Scientist: This site on a DinB family protein from Acidobacteriaceae mixes greasy side chains with arginines and polar loops. How does a small binder cover the former while satisfying the latter?

The target sequence: MPDFDPVGTIEFFRERHRVESATTAKVLHAIPADMLSYRTHPNSPTAGTTAWTIVRCLEISNHLTSSDSTEVPRTNHPDHVALLAEFHHSAERLQQQLVAIDPTDWLKERKVTSSGIVILTQPLGQILWLFLFDGIHHRGQLSTYLRPMGAAVPSIYGPSADTTA

The starting minibinder, 63 residues long: GMTREEKIAAAEEELKQLKELLPKAKVAAANPDNPNVHFDKFIYKSSKQWIEKVKAEIARLKS

Folding the sequences together gives this model.
Amino acid sequence: MPDFDPVGTIEFFRERHRVESATTAKVLHAIPADMLSYRTHPNSPTAGTTAWTIVRCLEISNHLTSSDSTEVPRTNHPDHVALLAEFHHSAERLQQQLVAIDPTDWLKERKVTSSGIVILTQPLGQILWLFLFDGIHHRGQLSTYLRPMGAAVPSIYGPSADTTA
Amino acid sequence: GMTREEKIAAAEEELKQLKELLPKAKVAAANPDNPNVHFDKFIYKSSKQWIEKVKAEIARLKS
Repeated sequence: MPDFDPVGTIEFFRERHRVESATTAKVLHAIPADMLSYRTHPNSPTAGTTAWTIVRCLEISNHLTSSDSTEVPRTNHPDHVALLAEFHHSAERLQQQLVAIDPTDWLKERKVTSSGIVILTQPLGQILWLFLFDGIHHRGQLSTYLRPMGAAVPSIYGPSADTTA
Repeated sequence: GMTREEKIAAAEEELKQLKELLPKAKVAAANPDNPNVHFDKFIYKSSKQWIEKVKAEIARLKS
């Protein structure tokens, strides 16, 4: 009998995703509503583009729980209120879908396309882990934008200078 | 079915199309003003990998 599942269990992923999404929400909420066009350097993406990429990876993850393939939504970010609403909706929906899916689907291949080009072909669990790590990476990038925007940096992995002041 | 020569011709056409795509994907993936820059980085990486696979298939069919 096989003794391991190389992508772990749905339940382990779901709990990690729930915890990390709550932390990501803190960073997204900290972005000032009128600062989505901010970037730290001309060669850096804007806060809005970075935040929206987190949401779009959640949308892709949601689609893949019920479909063999999905196309990247090549959309621009909405305003801050709508962006936050889409984040919370998509994160909660993924939590619900992961309870409902057939456990055998966790290891089945899924496909992501962008502009008709296949960009990922991997087991469902592997794609979801990739996008969770991607979201954490982008959350980290956004947190470095916050002080230059005039916003407080929330506690992510312990107190920050802003939470102790 | 397709003959060996038809498979080679189809693969060579796919390779040509990928090689035409790759520089456009590279520009899009490096452009911070591109709202889809993150996903275009995946297109660039995926296209590079696919080019190598198609080259290997052509070599296999010709061997």

Colleague: Every structure and outcome here is a computed expectation, and real binding may differ. The binder's first helix touches target Ile117, and its connecting loop runs past target Arg39, Arg56 and Arg74. Its second helix faces the target's helices and a strand carrying Ile119.

Scientist: What does D40G do, in the second helix?

Colleague: It is strongly disfavored by the calculation. Binder Asp40 forms a salt bridge with target Arg74, and with glycine the binder has no reliable placement. Losing the charge pair is a likely cause, though glycine can also loosen a helix.

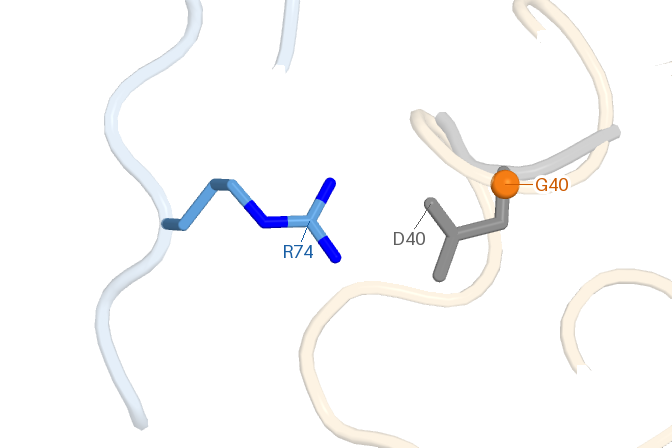
D40G laid onto the earlier pose near target Arg74, with the old side chain gray, the new one orange and target residues blue. Dashes in these pictures mark polar contacts in a single prediction; the text counts only contacts that most of the models share.

Scientist: And N36V+D40L+S47M?

Colleague: That is predicted to diminish binding. Binder Asn36 hydrogen-bonds to target Arg56 and lies against Arg74, while binder Ser47 only grazes target Ile117. Valine and leucine offer the arginines no polar partner, which may explain the uncertain pose, but the mutations can't be judged separately.

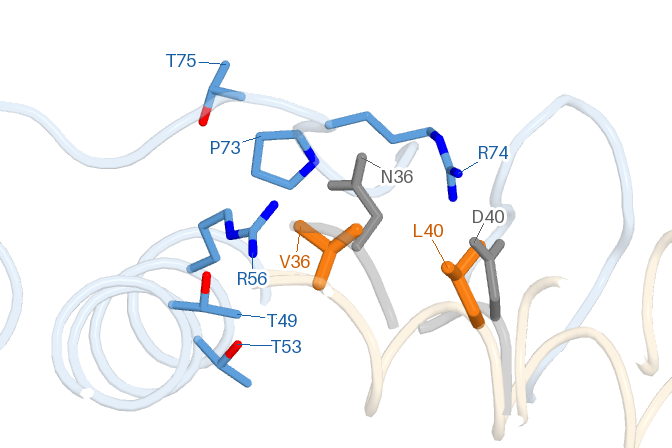
N36V and D40L on the earlier pose, near target Arg56 and Arg74.

Scientist: How about P35F+N36M+F39W?

Colleague: The calculation disfavors it heavily. Binder Pro35 touches target Asn76 and hydrogen-bonds through its backbone to Arg56. Binder Phe39 nestles among target Thr53, Arg56, Cys57, Ile60 and Val72. No dependable pose remains, perhaps because larger side chains crowd this region.

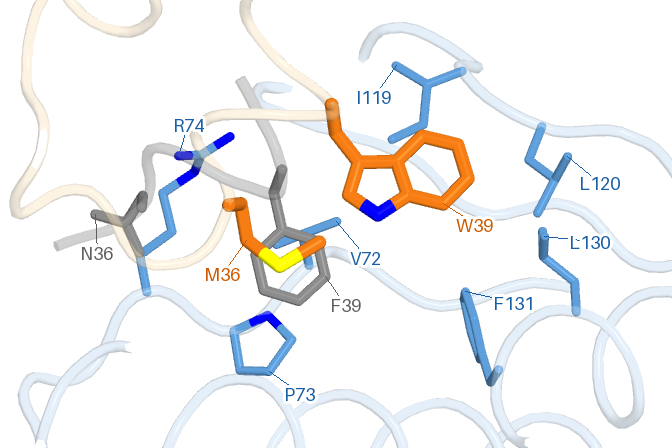
F39W and N36M near target Val72, Arg74 and Ile119.

Scientist: What about N36W+I43W+S46I?

Colleague: Predicted binding diminishes sharply. Binder Ile43 rests on target Ser114 and Ile119, and binder Ser46 touches Ile119 and hydrogen-bonds to the target's Val118 backbone. All the replacements add bulk, so crowding is plausible, but the pose is too uncertain to locate a clash.

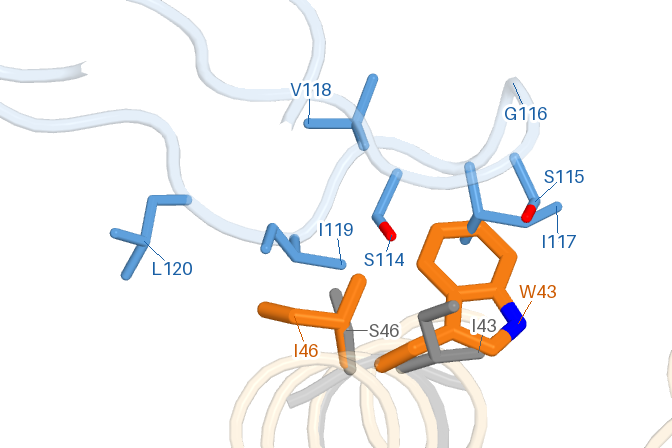
I43W and S46I on the earlier pose, beside target Ser114, Val118 and Ile119.

Scientist: What happens with D40Y?

Colleague: This design is strongly disfavored by the calculation, and its placement is unresolved. Tyrosine could stack on target Arg74 but cannot replace the salt bridge. Since both tiny and large neutral residues fare badly, I infer that the acid matters.

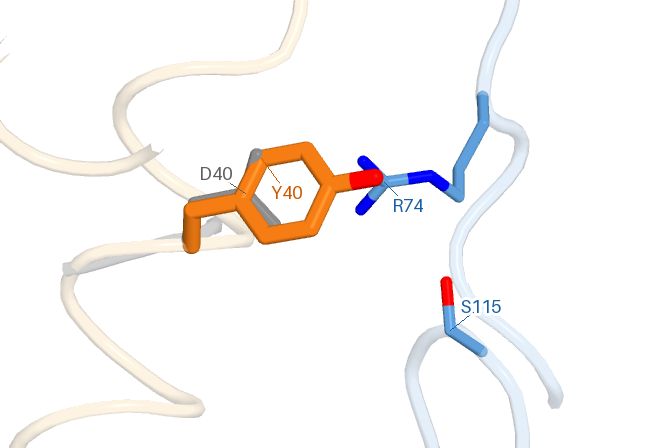
D40Y on the earlier pose, near target Arg74 and Ser115.

Scientist: And Q17M+V27A+S47A, across both helices?

Colleague: Predicted binding is essentially unchanged. Binder positions 17 and 27 make no lasting target contact before or after, and Ala47 gives up only a glancing touch on target Ile117. The starting sequence remains the working design.

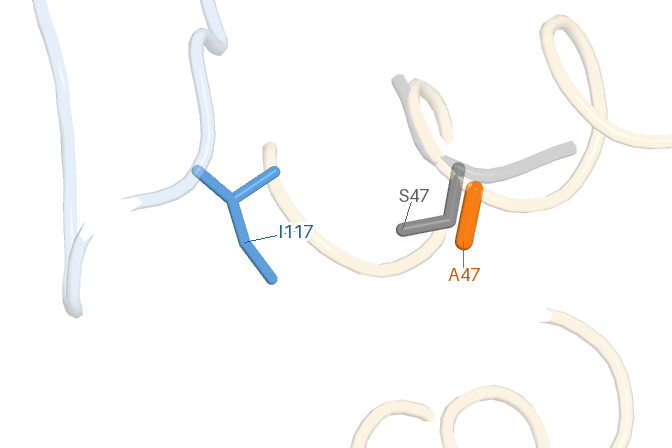
S47A beside target Ile117.

Scientist: What does F39N do?

Colleague: It is predicted to diminish binding greatly. The binder's ring covers a largely nonpolar patch around target Cys57, Ile60 and Val72. Asparagine is shorter and polar, so it probably leaves that patch poorly filled, and the binder finds no definite position.

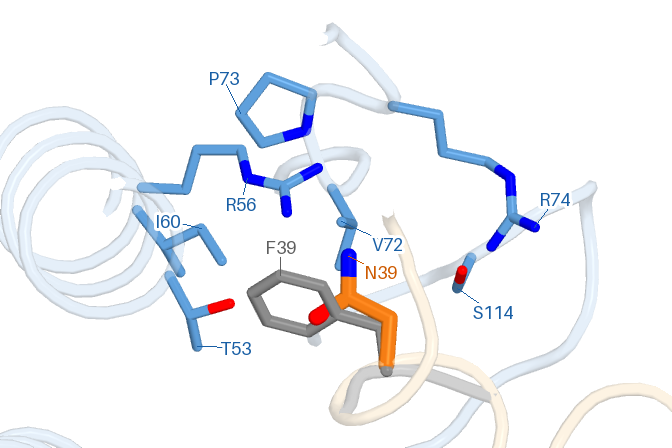
F39N on the earlier pose, among target Thr53, Arg56, Ile60 and Val72.

Scientist: Then P32E+D33E+F39L?

Colleague: The calculation disfavors it by a wide margin. Binder Pro32 lies against target Asn43 and Ser44, and binder Asp33 pairs with target Arg39. The mutations remove a rigid loop residue, lengthen the acid and shrink the side chain at 39. Any of these could account for the unsettled pose.

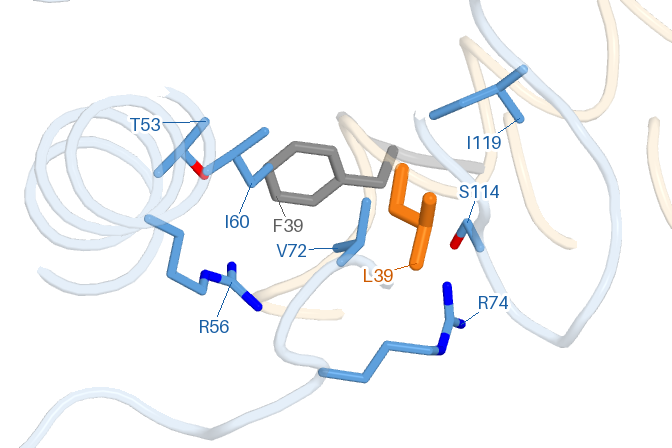
F39L on the earlier pose, near target Thr53, Ile60 and Val72.

Scientist: How does H38F+I43L+S46E fare?

Colleague: It is disfavored by the calculation. Binder His38 touches target Thr53 and His138 and hydrogen-bonds to Asp134. Phenylalanine loses that bond, although it also reaches target Pro45, Thr49, Thr50 and Gln141. Binder Leu43 keeps isoleucine's partners, while Glu46 loses the bond to target Val118 and merely brushes Ile119, Leu120 and Leu130. An acid may suit those greasy neighbors poorly, though nothing isolates its effect.

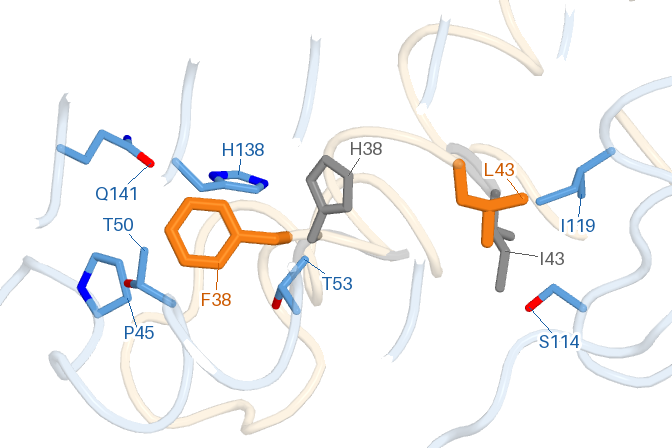
H38F and I43L with target Thr53, His138, Ser114 and Ile119.

Scientist: And P32T+N36G+D40L?

Colleague: A large drop in binding is predicted, with no trustworthy pose. The binder loses the proline against target Asn43 and Ser44, the amide at Arg56 and the acid at Arg74. That fits the other results at position 40, but the loop may contribute too.

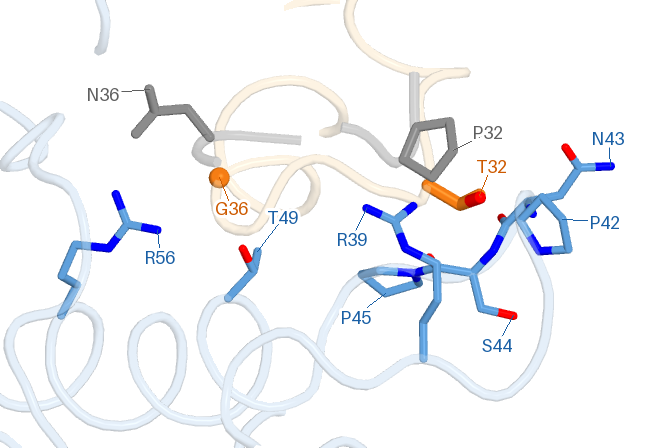
P32T and N36G on the earlier pose, near target Asn43, Ser44 and Arg56.

Scientist: What about E14R+N36Q+S46A?

Colleague: It is strongly favored by the calculation and becomes the working design. Binder Gln36 keeps asparagine's contacts with target Arg56 and Arg74, and adds hydrogen bonds to Asn76 and the backbone of Arg74 and Thr75. Its extra methylene apparently brings the amide within reach. Binder Ala46 still touches target Ile119 but drops the bond to the Val118 backbone, which binder Arg14 now engages, where glutamate had no steady contact.

Elsewhere, binder Gln17 and Leu18 settle onto target Ile117 and binder Val37 onto target Pro45, while binder His38 loses its bond to target Asp134. The credit belongs to the mutations together.

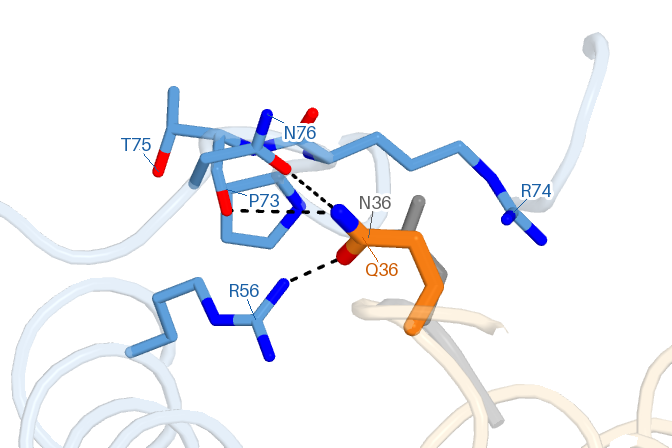
N36Q with target Arg56, Arg74, Thr75 and Asn76.

Scientist: From there, what does Q36E do?

Colleague: It is predicted to diminish binding sharply. Binder Glu36 gains a salt bridge with target Arg56 but loses the bonds to Asn76 and the loop backbone. Glutamate has glutamine's reach without its ability to donate hydrogen bonds, which probably matters here. Binder Gln17, Leu18 and Pro35 also lose packing, and a new bond from binder Trp50 to the target's Val118 backbone doesn't compensate.

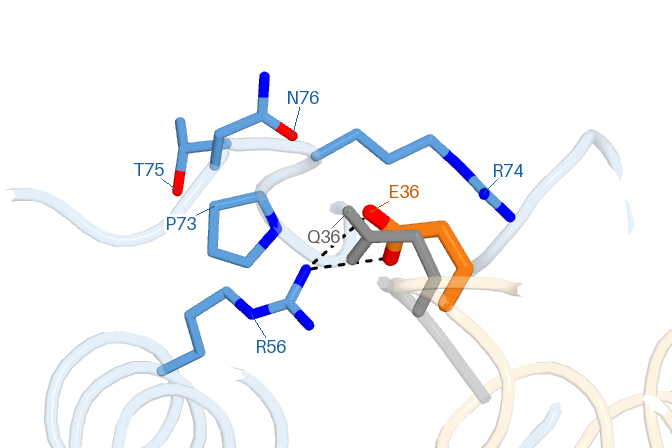
Q36E with target Arg56, Arg74, Thr75 and Asn76.

Scientist: And L22K+F39M+Q49N?

Colleague: The calculation rates it about even, so the working design stays. Binder positions 22 and 49 remain off the interface. Met39 retains target Arg56, Ile60 and Val72 but not Thr53 or Cys57, suggesting that a flexible nonpolar chain can stand in for the ring. Binder Phe42 trades target Leu120 and Leu130 for Phe131, binder Ile43 reaches target Val72, and binder Pro35 loses its backbone bond.

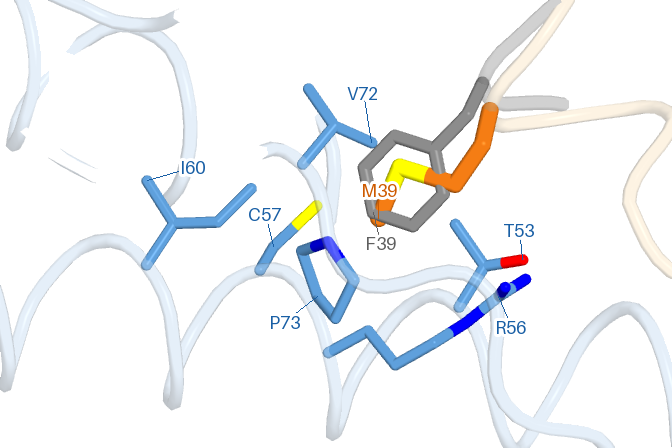
F39M among target Thr53, Arg56, Ile60 and Val72.

Scientist: What about L21Y, in the first helix?

Colleague: It is heavily disfavored by the calculation. Tyrosine keeps leucine's contact with target Ile117 and adds a hydrogen bond to Ser114, but binder Gln17 comes off Ile117. The larger ring may disturb how the helix sits, though these contacts hardly explain so large a penalty.

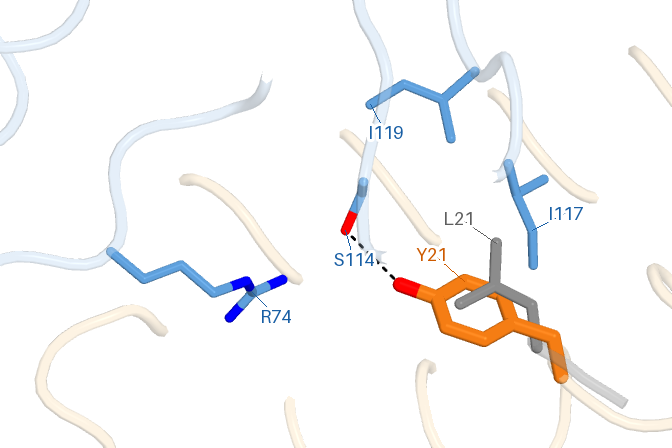
L21Y near target Ser114, Ile117 and Ile119.

Scientist: And P23G, in the same helix?

Colleague: That is predicted to boost binding, and it joins the working design. Neither residue touches the target steadily, but binder Leu21 now reaches target Ser114. Proline lacks the backbone NH used in helical hydrogen bonding, so removing it may let the helix settle differently. That is only an inference.

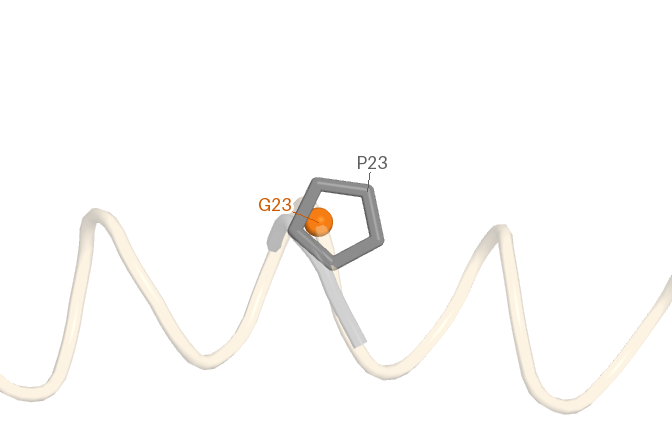
P23G, with no target residue close enough to be drawn.

Scientist: How does L21T+P35A+A46F do?

Colleague: Predicted binding diminishes steeply. Binder Thr21 only skims target Ile117 and Ile119, and binder Ala35 loses the backbone bond to target Arg56. Binder Phe46 touches target Leu120 and Leu130 instead of Ile119. Despite new contacts with target Pro73 and Phe131, binder Val37 leaves target Pro45, binder Phe39 leaves target Thr53, and binder Trp50 loses a bond to the target's Ile119 backbone. The fit seems broadly disturbed, with no single culprit.

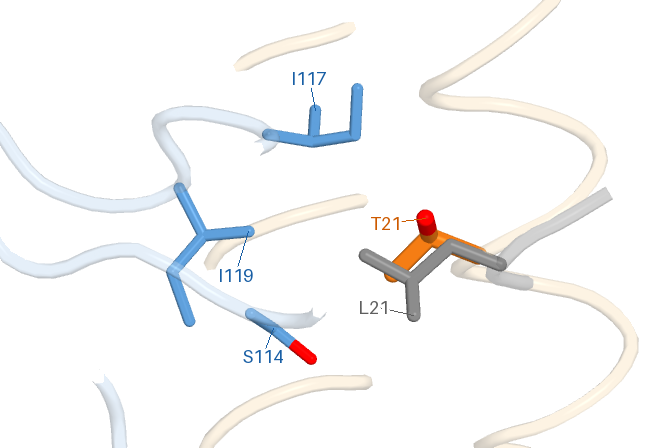
L21T near target Ser114, Ile117 and Ile119.

Scientist: What does R14Y do?

Colleague: The calculation disfavors it. Tyrosine preserves the hydrogen bond to the target's Val118 backbone and adds contact with Ile117, while binder Phe42 loses target Leu120. Arginine's charge or flexibility may help, but the contacts don't settle why.

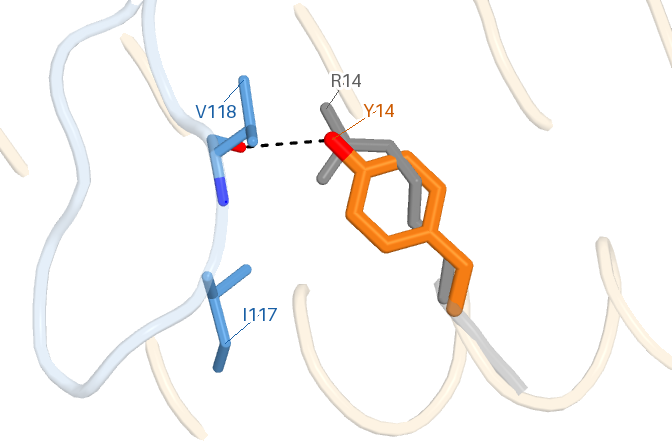
R14Y beside target Ile117 and Val118.

Scientist: And Q36G+V37A+F42Y?

Colleague: It is predicted to diminish binding greatly. Binder Gly36 loses glutamine's hydrogen bonds, Ala37 lets go of target Pro45, and Tyr42 keeps target Ile119, Leu120 and Leu130. The pose shifts, taking binder Arg14, Gln17 and Leu18 off the target strand. Binder His38 regains target Asp134 and binder Trp50 meets target Ile117 and Val118, evidently too little in return. I suspect the missing amide, but it isn't isolated here.

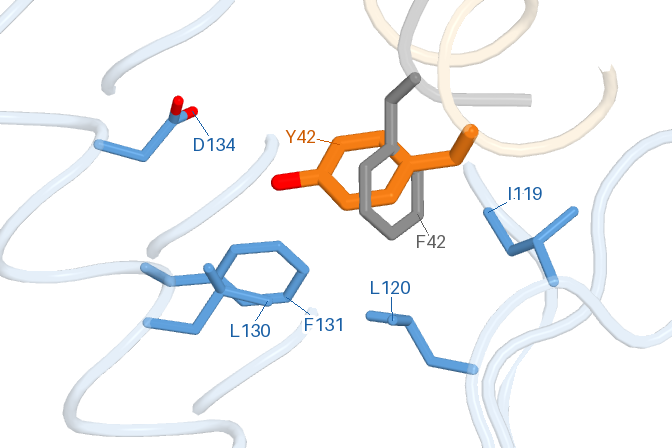
F42Y among target Ile119, Leu120, Leu130 and Asp134.

Scientist: What about P35S+Q36S+I43S?

Colleague: That is strongly disfavored by the calculation, and no convincing pose emerges. The serines remove the binder's proline against target Asn76, the long amide reaching the target loop, and the nonpolar cover over target Ile119. They are probably too small to replace those contacts.

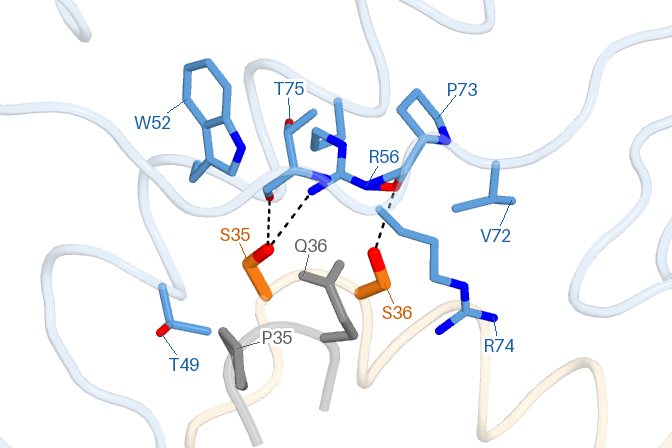
Q36S and P35S on display near target Arg56, Arg74 and Thr75.

Scientist: So which design comes out best overall?

Colleague: The one carrying E14R+P23G+N36Q+S46A, which the calculation favors far above the start, with a confidently predicted interface.

Its sequence: GMTREEKIAAAEERLKQLKELLGKAKVAAANPDNPQVHFDKFIYKASKQWIEKVKAEIARLKS

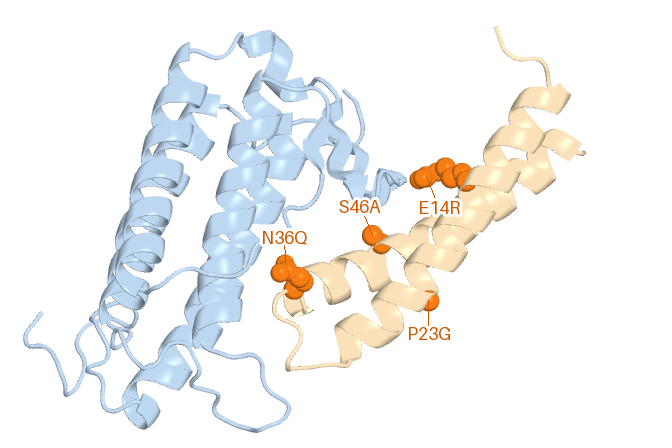
The whole final complex, target pale blue and binder pale orange, with side chains that differ from the start as orange spheres.

Scientist: What does this target want from a binder?

Colleague: The predictions favor specific polar partners around a nonpolar center. Binder Asp40 pairs with target Arg74, and Gln36 supplies a long, neutral amide for target Arg56, Asn76 and the nearby backbone. Binder position 39 suits phenylalanine against target Ile60 and Val72, with methionine tolerated in one combination. Along the target strand, the predictions prefer binder Arg14 at the Val118 backbone and Leu21 on Ile117, with glycine over proline at binder position 23.

The best design also has binder Phe42, Ile43, a small Ala46 and Trp50 around target Ile119, His38 against the target's helices, and Pro32, Asp33 and Pro35 in its loop, though none is tested alone. The predictions argue against the neutral replacements tried at 40, an acid at 36, asparagine at 39, tyrosine at 14 or 21, and adding bulk at several interface positions at once.